# Nanobody variants against a phage tail protein

Target, a phage tail protein from Pseudomonadota: MGERLRIRLMFEWGGGALWCGNEATLARLSVGPVEDKLPLSTTTRARLSEMTGWHDTALNWDYPPDPGPWEASEYKRFDDAANSLLAVIQKELGAEFEVIYEKL

Starting nanobody, numbered sequentially: QVQLQESGGGLVQPGGSLRLSCAASGFNVGDFAMSWVRQAPGEGREWVSTISPFEGRTYYADSVKGRFTIARDNVKNTLYLLMDSLKSDDTAVYYCARLSRRNGLFAYWGQGTQVTVSS

Computed backbone of the complex, before any changes:
């Protein structure tokens, strides 16, 4: 009888979007982003990649301490898109996985 | 909880070298964007360098480019700043920091380590 596997939908600078969320998942999938280790459709993987690229535009890479170019409305648009994607990921992974969104 | 502890600072002559360390606990250093920031007496904080998670892409302020190298050791859970060709302008307290995922603001940082470049 095992714990449900937990996946975090979490966007990190220059990184992936899906990460292990508990010890059971870490033991199975290891450290680092796990998009390519999960049974996700090609469309969902492409969308995750698109959104990691979109998140990276919130940082001024020439001077990272800058508050960045995003206005409040862009944060809302991103959050709405992330919540829509969360539902898709949860559906594709099924009941074995619990997917948690970690908002910006 | 999340803790960052810098070490390795000291007094060094111009042209000298130092390696700073930042021991992290409560999280894996390879999973987050990590930065070095410095503050000279009476000045605001100045960004020095950033390393991205997993790929490990590195970014440097123009003032240190070519002289400083950011690195990490995921086994020791430690961030490093290798400083070469030090100048008096590099005198500062150096902090390591973990960036916020929302923007470039720093979510956590340590207490700092003093670097003094003096003849």

All structures and effects on binding are computed predictions, presumably reasonable but not measured.

## Trial 1: A33Y

The CDR1 swap A33Y is predicted to weaken binding. Alanine hydrogen-bonds through its backbone to target E12 and rests against target W13. The tyrosine variant cannot be placed reliably, perhaps because its rigid ring fits poorly here.

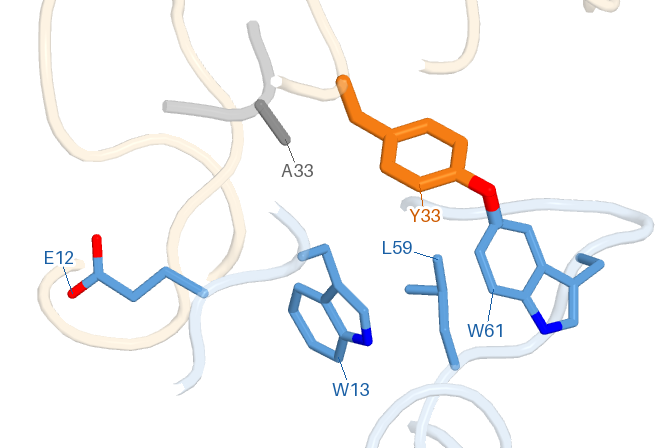
A33Y, with the old side chain gray, the new one orange, and target E12, W13, L59 and W61 blue. In every panel, a dashed line is a polar contact in that particular model; some don't hold up in repeat predictions, and the text doesn't count them.

## Trial 2: A33L

With A33L, predicted binding is about unchanged. Leucine keeps target W13 and reaches W61, but the backbone bond to target E12 disappears, as does binder P53's contact with that residue. These changes may cancel out, and the parent sequence keeps alanine.

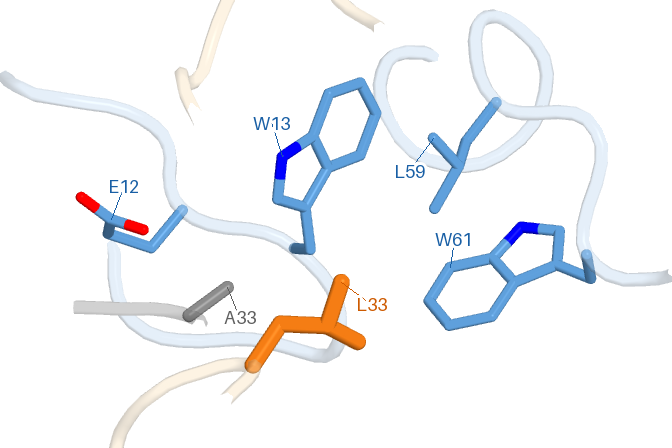
A33L beside target E12, W13, L59 and W61.

## Trial 3: S100T

In CDR3, S100T brings a predicted gain and enters the parent sequence. Threonine adds a methyl group but makes the same backbone hydrogen bond to target W13, so that contact does not explain the improvement.

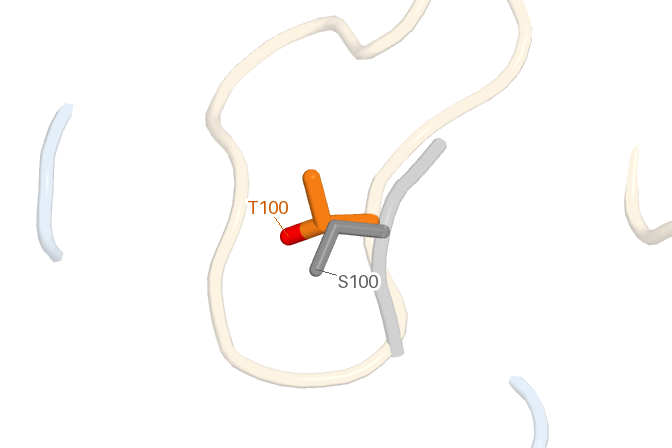
S100T, with no target residue close enough to show.

## Trial 4: A33K/G104H

Pairing A33K in CDR1 with G104H in CDR3 gives a large predicted loss. In the parent sequence, A33 now only grazes target E12 and W13, while G104 shares a backbone-to-backbone hydrogen bond with target D66. Both swaps put bulky polar groups in place of small residues, and no dependable complex emerges. Either could be responsible.

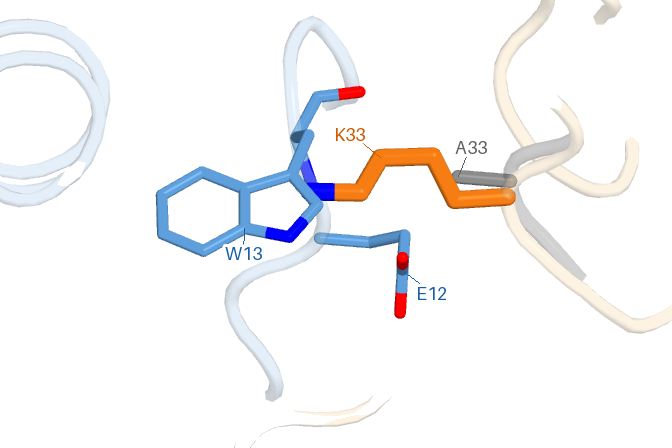
A33K overlaid on the parent's pose, near target E12 and W13.

## Trial 5: A33V

The A33V variant is expected to be a weaker binder. Valine packs against target W13, where alanine only brushes E12 and W13, so the contacts offer little explanation. Since the larger leucine is tolerated in the starting sequence, branching next to the backbone may matter more than size.

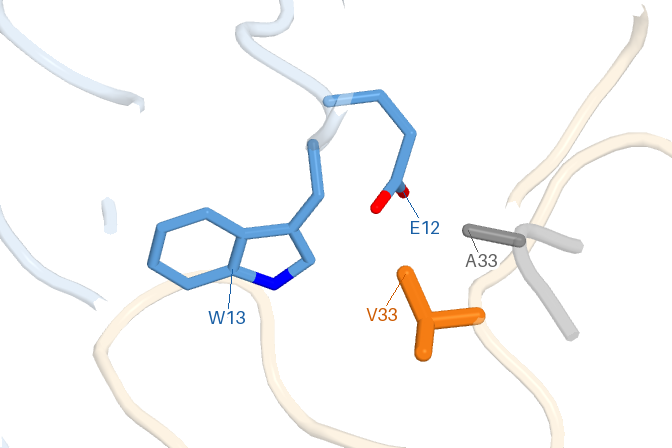
A33V beside target E12 and W13.

## Trial 6: G104W

On its own, G104W is predicted to weaken binding greatly. Glycine bonds to the backbone of target D66, whereas the tryptophan variant has no clear binding position. CDR3 may need glycine's small size or unusual backbone freedom here.

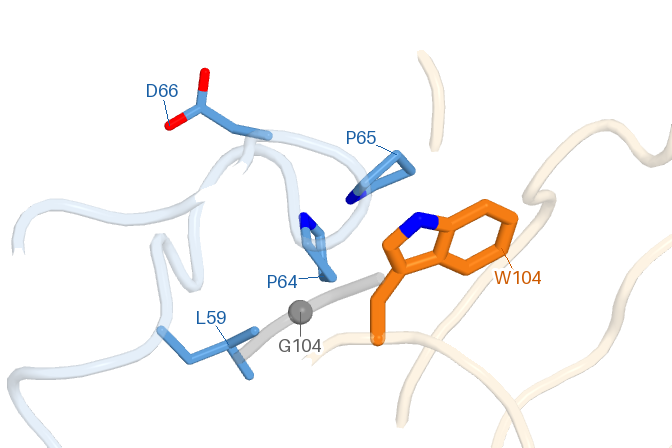
G104W near target L59, P64, P65 and D66.

## Trial 7: N103R/L105G

The CDR3 pair N103R/L105G produces a large predicted loss. Binder N103 lies against target P67 and hydrogen-bonds to its backbone, while L105 skims target P64, D66 and P67. The variant's placement is uncertain. A long charged side chain, a looser backbone or both could unsettle the loop.

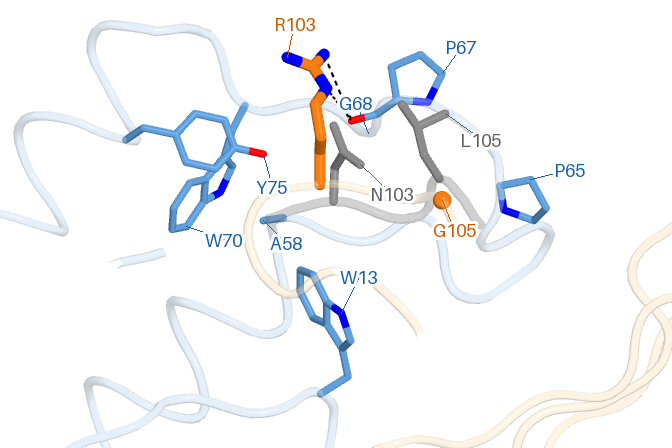
N103R/L105G among target residues including W13, P65, P67 and Y75.

## Trial 8: T50M/T100S

Combining T50M in CDR2 with T100S in CDR3 is expected to make a much stronger binder. Binder T50 has no consistent target contact, but the longer, flexible methionine reaches a hydrophobic loop patch of target L59, W61 and P64. Position 100 keeps its backbone bond to target W13.

Elsewhere, binder D31 gains a salt bridge to target R8 and packing against W19, and binder F32 meets target M10. Binder N103 and G104 give up their links to target P67 and D66. This variant becomes the parent sequence. Because T100S restores the original serine, it differs from the start only by T50M, which accounts for its advantage over that design.

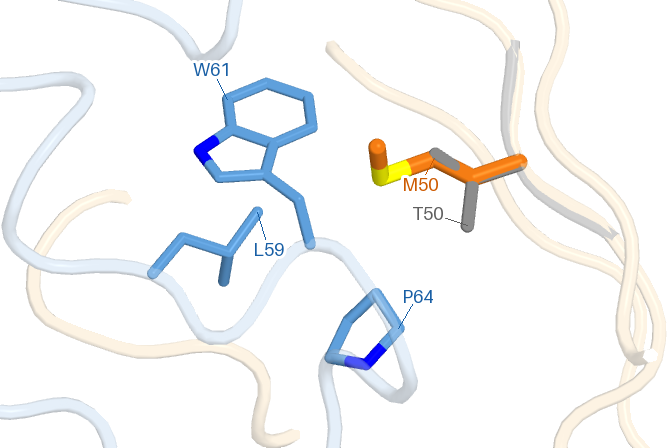
T50M near target L59, W61 and P64, with the old binder overlaid on the new pose.

## Trial 9: D31P/G104D

Swapping D31P in CDR1 together with G104D in CDR3 is predicted to weaken binding sharply. Binder D31 engages target R8 and W19, and G104 sits lightly against target L59, P64 and P65. Proline removes a charge and restricts the backbone, while aspartate adds charge beside nonpolar residues. Either might explain why no reliable complex is found.

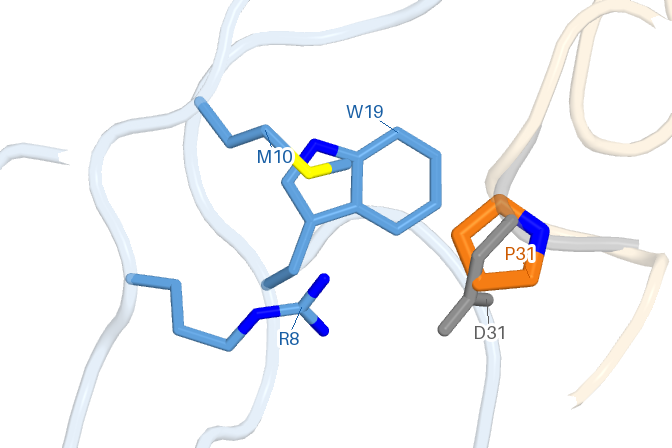
D31P overlaid on the parent's pose, near target R8, M10 and W19.

## Trial 10: A33V/G104R

A33V/G104R, again spanning CDR1 and CDR3, is a large predicted loss. In the parent sequence, A33 contacts target E12 and W13, and G104 grazes the target loop around P64. The variant has no trustworthy placement. This agrees with the single swaps A33V and G104W, although arginine's share is unknown.

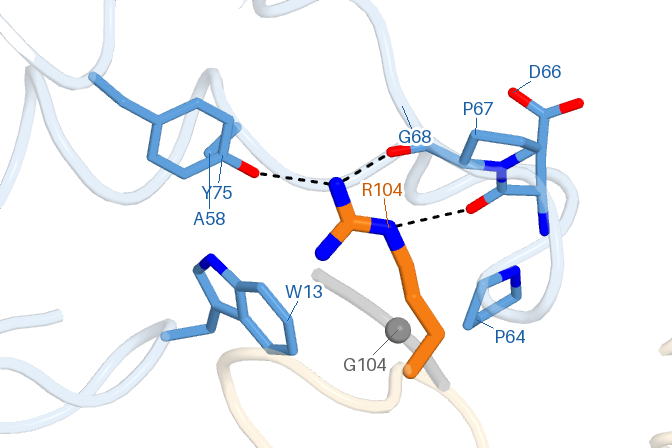
G104R among target residues including W13, P64, D66 and Y75.

## Trial 11: R102L

The CDR3 variant R102L is expected to be a much weaker binder. Both residues make a backbone hydrogen bond to target Y75 and pack against target Y75 and L104. The contacts leave the loss unexplained, though removing the positive charge may contribute.

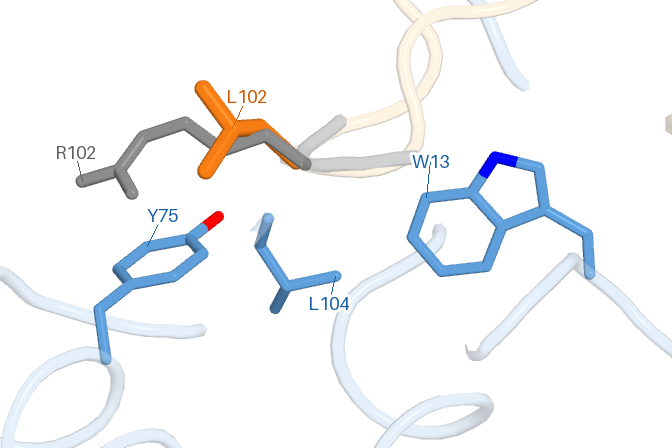
R102L beside target W13, Y75 and L104.

## Trial 12: Y59W/N103Y

Together, Y59W in CDR2 and N103Y in CDR3 give a large predicted loss. Binder position 59 still meets target W61, and position 103 goes from glancing contacts with target W13, L59 and Y75 to packing against Y75. Target W19 exchanges binder D31 for F54, while binder R101 leaves target E102 and gains a salt bridge to E12. The larger rings may disturb neighboring loops, but neither swap is isolated.

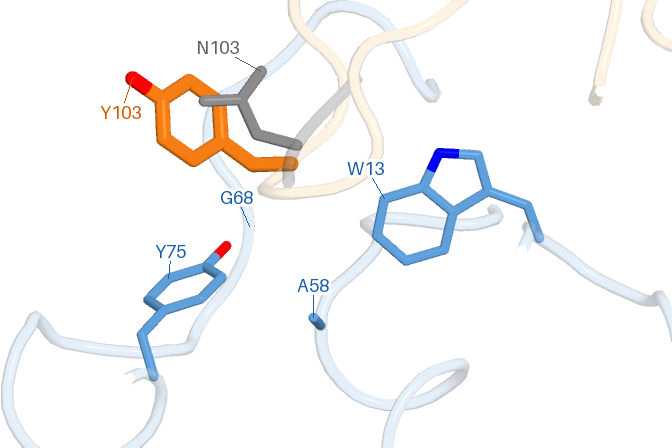
N103Y near target W13, A58, G68 and Y75.

## Trial 13: F54N/R101H

F54N in CDR2 with R101H in CDR3 is predicted to strengthen binding, and both join the parent sequence. Binder F54 covers target V31, G32 and P33, whereas asparagine merely brushes G15. Binder R101 stretches across target M10, E12 and E102, with hydrogen bonds to H55, E102 and K103. Histidine instead nestles among target W13, H55, Y75 and L104, hydrogen-bonding to the helical residues H55 and Y75 and, through its backbone, to E12.

The nanobody shifts: D31 trades its salt bridge with target R8 for contacts with G15 and P33, F32 leaves target E12 for W19, and A33 loses its bond to target E12. A compact polar ring plausibly suits the aromatic pocket, but the credit belongs to the pair.

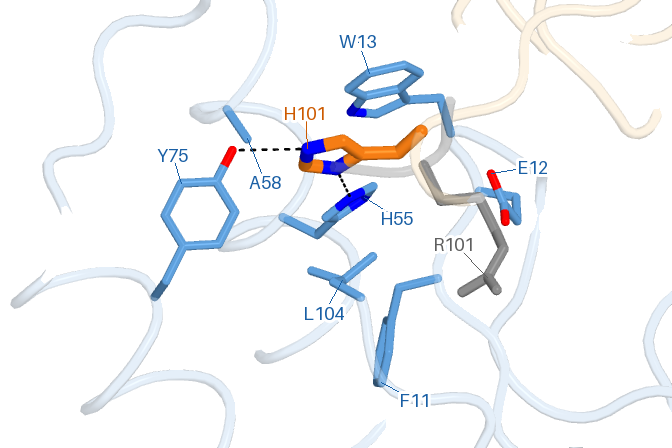
R101H among target residues including E12, W13, H55, Y75 and L104.

## Trial 14: D31L/M50L

The CDR1 and CDR2 swaps D31L/M50L are predicted to weaken binding greatly. Binder L31 keeps target G15 and P33 but loses W19, while binder L50 keeps target W61 and P64 but loses L59. Binder F32 also leaves target M10. Hydrophobicity alone seems insufficient, though the two effects cannot be separated.

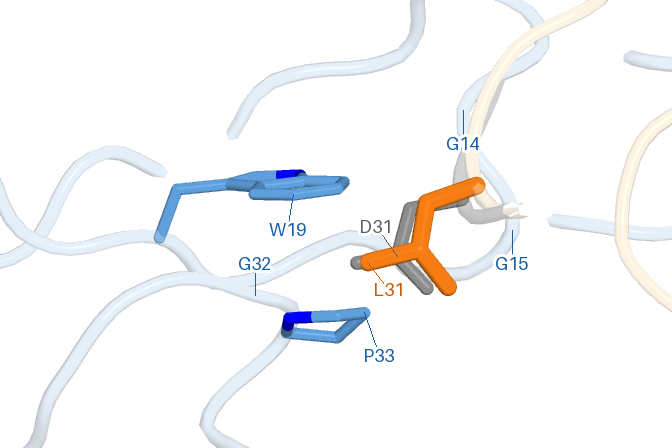
D31L near target G14, G15, W19, G32 and P33.

## Trial 15: R102L/L105W

Within CDR3, R102L/L105W brings a predicted loss. Binder R102 now forms a salt bridge with target E102 and hydrogen bonds with E12 and K103, whereas leucine only grazes E12. Binder W105 retains target P64 and P65 but loses W13. Binder H101 also loses target Y75 and its bond to E12. New contacts from binder R98 to target E12 and binder L99 to target L59 apparently do not compensate.

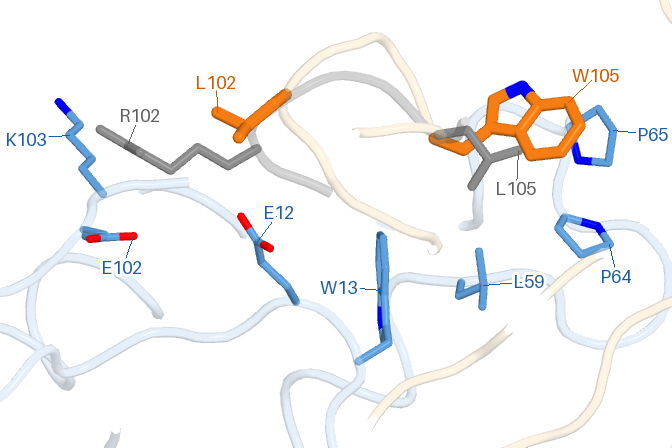
R102L/L105W among target residues including E12, W13, P64, E102 and K103.

## Trial 16: N28F

With N28F in CDR1, the nanobody is expected to be a much weaker binder. Asparagine lightly touches target V31 and G32, while phenylalanine packs against target L26. That new contact does not explain the loss, although a bulky nonpolar ring might distort CDR1.

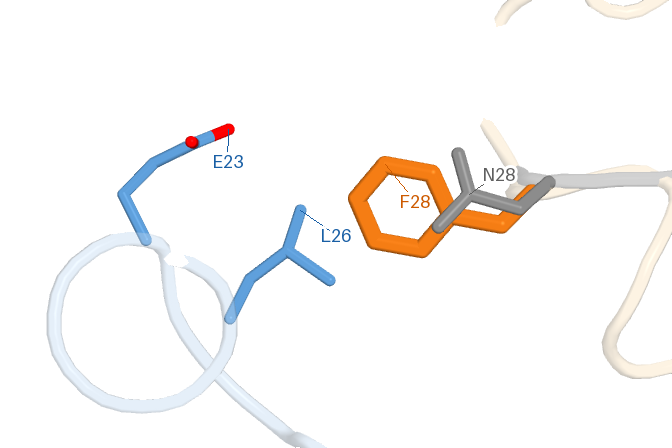
N28F near target E23 and L26, with the old binder overlaid on the new pose.

## Trial 17: F32Y

Adding a hydroxyl in CDR1 through F32Y causes a large predicted loss. Phenylalanine sits against target M10, G14 and W19, whereas tyrosine hydrogen-bonds to target R8 and contacts M10 and E12. The binder shifts, restoring links from D31 and A33 to target R8 and E12 but breaking their backbone bonds to target G15 and W13. The hydroxyl's need for a polar partner may drive this exchange.

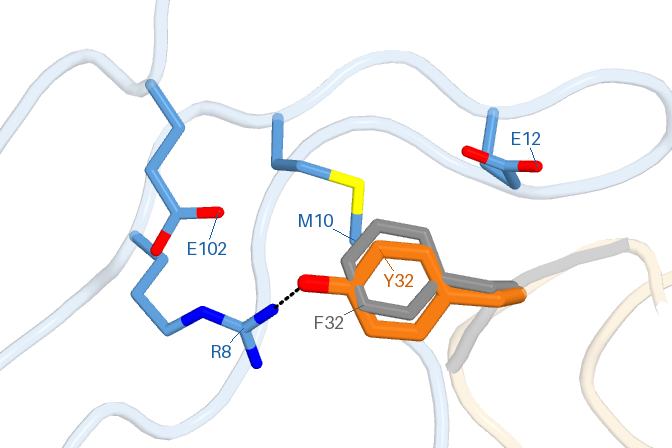
F32Y near target R8, M10, E12 and E102, with the old binder overlaid on the new pose.

## Trial 18: D31S

The CDR1 swap D31S is predicted to weaken binding substantially. Serine preserves the backbone bond to target G15 but loses packing against W19 and P33, and binder F32 loses target M10. As with D31L, the backbone bond survives, suggesting that aspartate's side chain helps seat the loop.

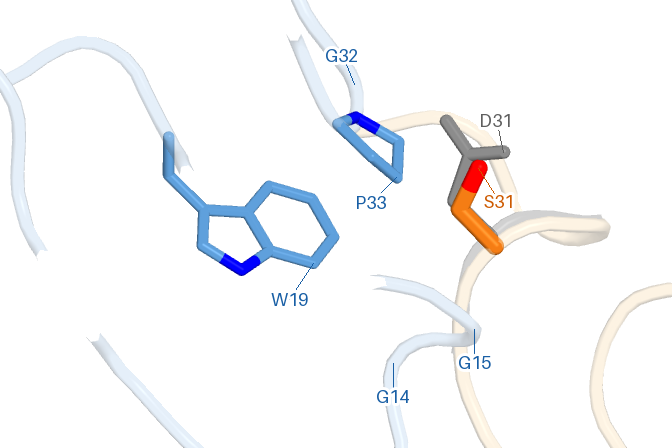
D31S near target G14, G15, W19, G32 and P33.

## The resulting design: T50M/F54N/R101H

The best design comes from trial 13. It has a well-defined modelled interface and is expected to be a much stronger binder than the start.

Final sequence: QVQLQESGGGLVQPGGSLRLSCAASGFNVGDFAMSWVRQAPGEGREWVSMISPNEGRTYYADSVKGRFTIARDNVKNTLYLLMDSLKSDDTAVYYCARLSHRNGLFAYWGQGTQVTVSS

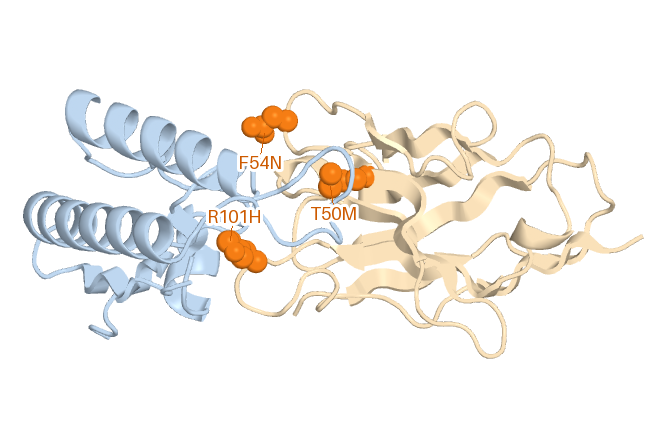
The final complex, with the target pale blue, the binder pale orange and the T50M/F54N/R101H side chains as orange spheres.

## What this target wants from a binder

The predictions favor hydrophobic coverage of the target loop from L59 to P65. Binder M50 supplies flexible reach, supported by framework W47, Y59 and L105. In CDR3, they favor a polar ring, H101, among target W13, H55 and Y75, although it is tested only alongside N54. Next to it, binder S100 hydrogen-bonds to target E12, and positively charged R102 pairs with target E102.

In CDR1, the predictions favor D31 and nonpolar F32 against target W19, with backbone bonds from binder positions 31 and 33 to target G15 and W13. Alanine suits position 33, and leucine is about equivalent in the starting sequence. They disfavor tyrosine or valine at 33, phenylalanine at 28, serine at 31, tyrosine at 32 and leucine at 102. Every variant replacing binder G104 is a large predicted loss, so glycine remains the favored choice, though only tryptophan is tested there alone.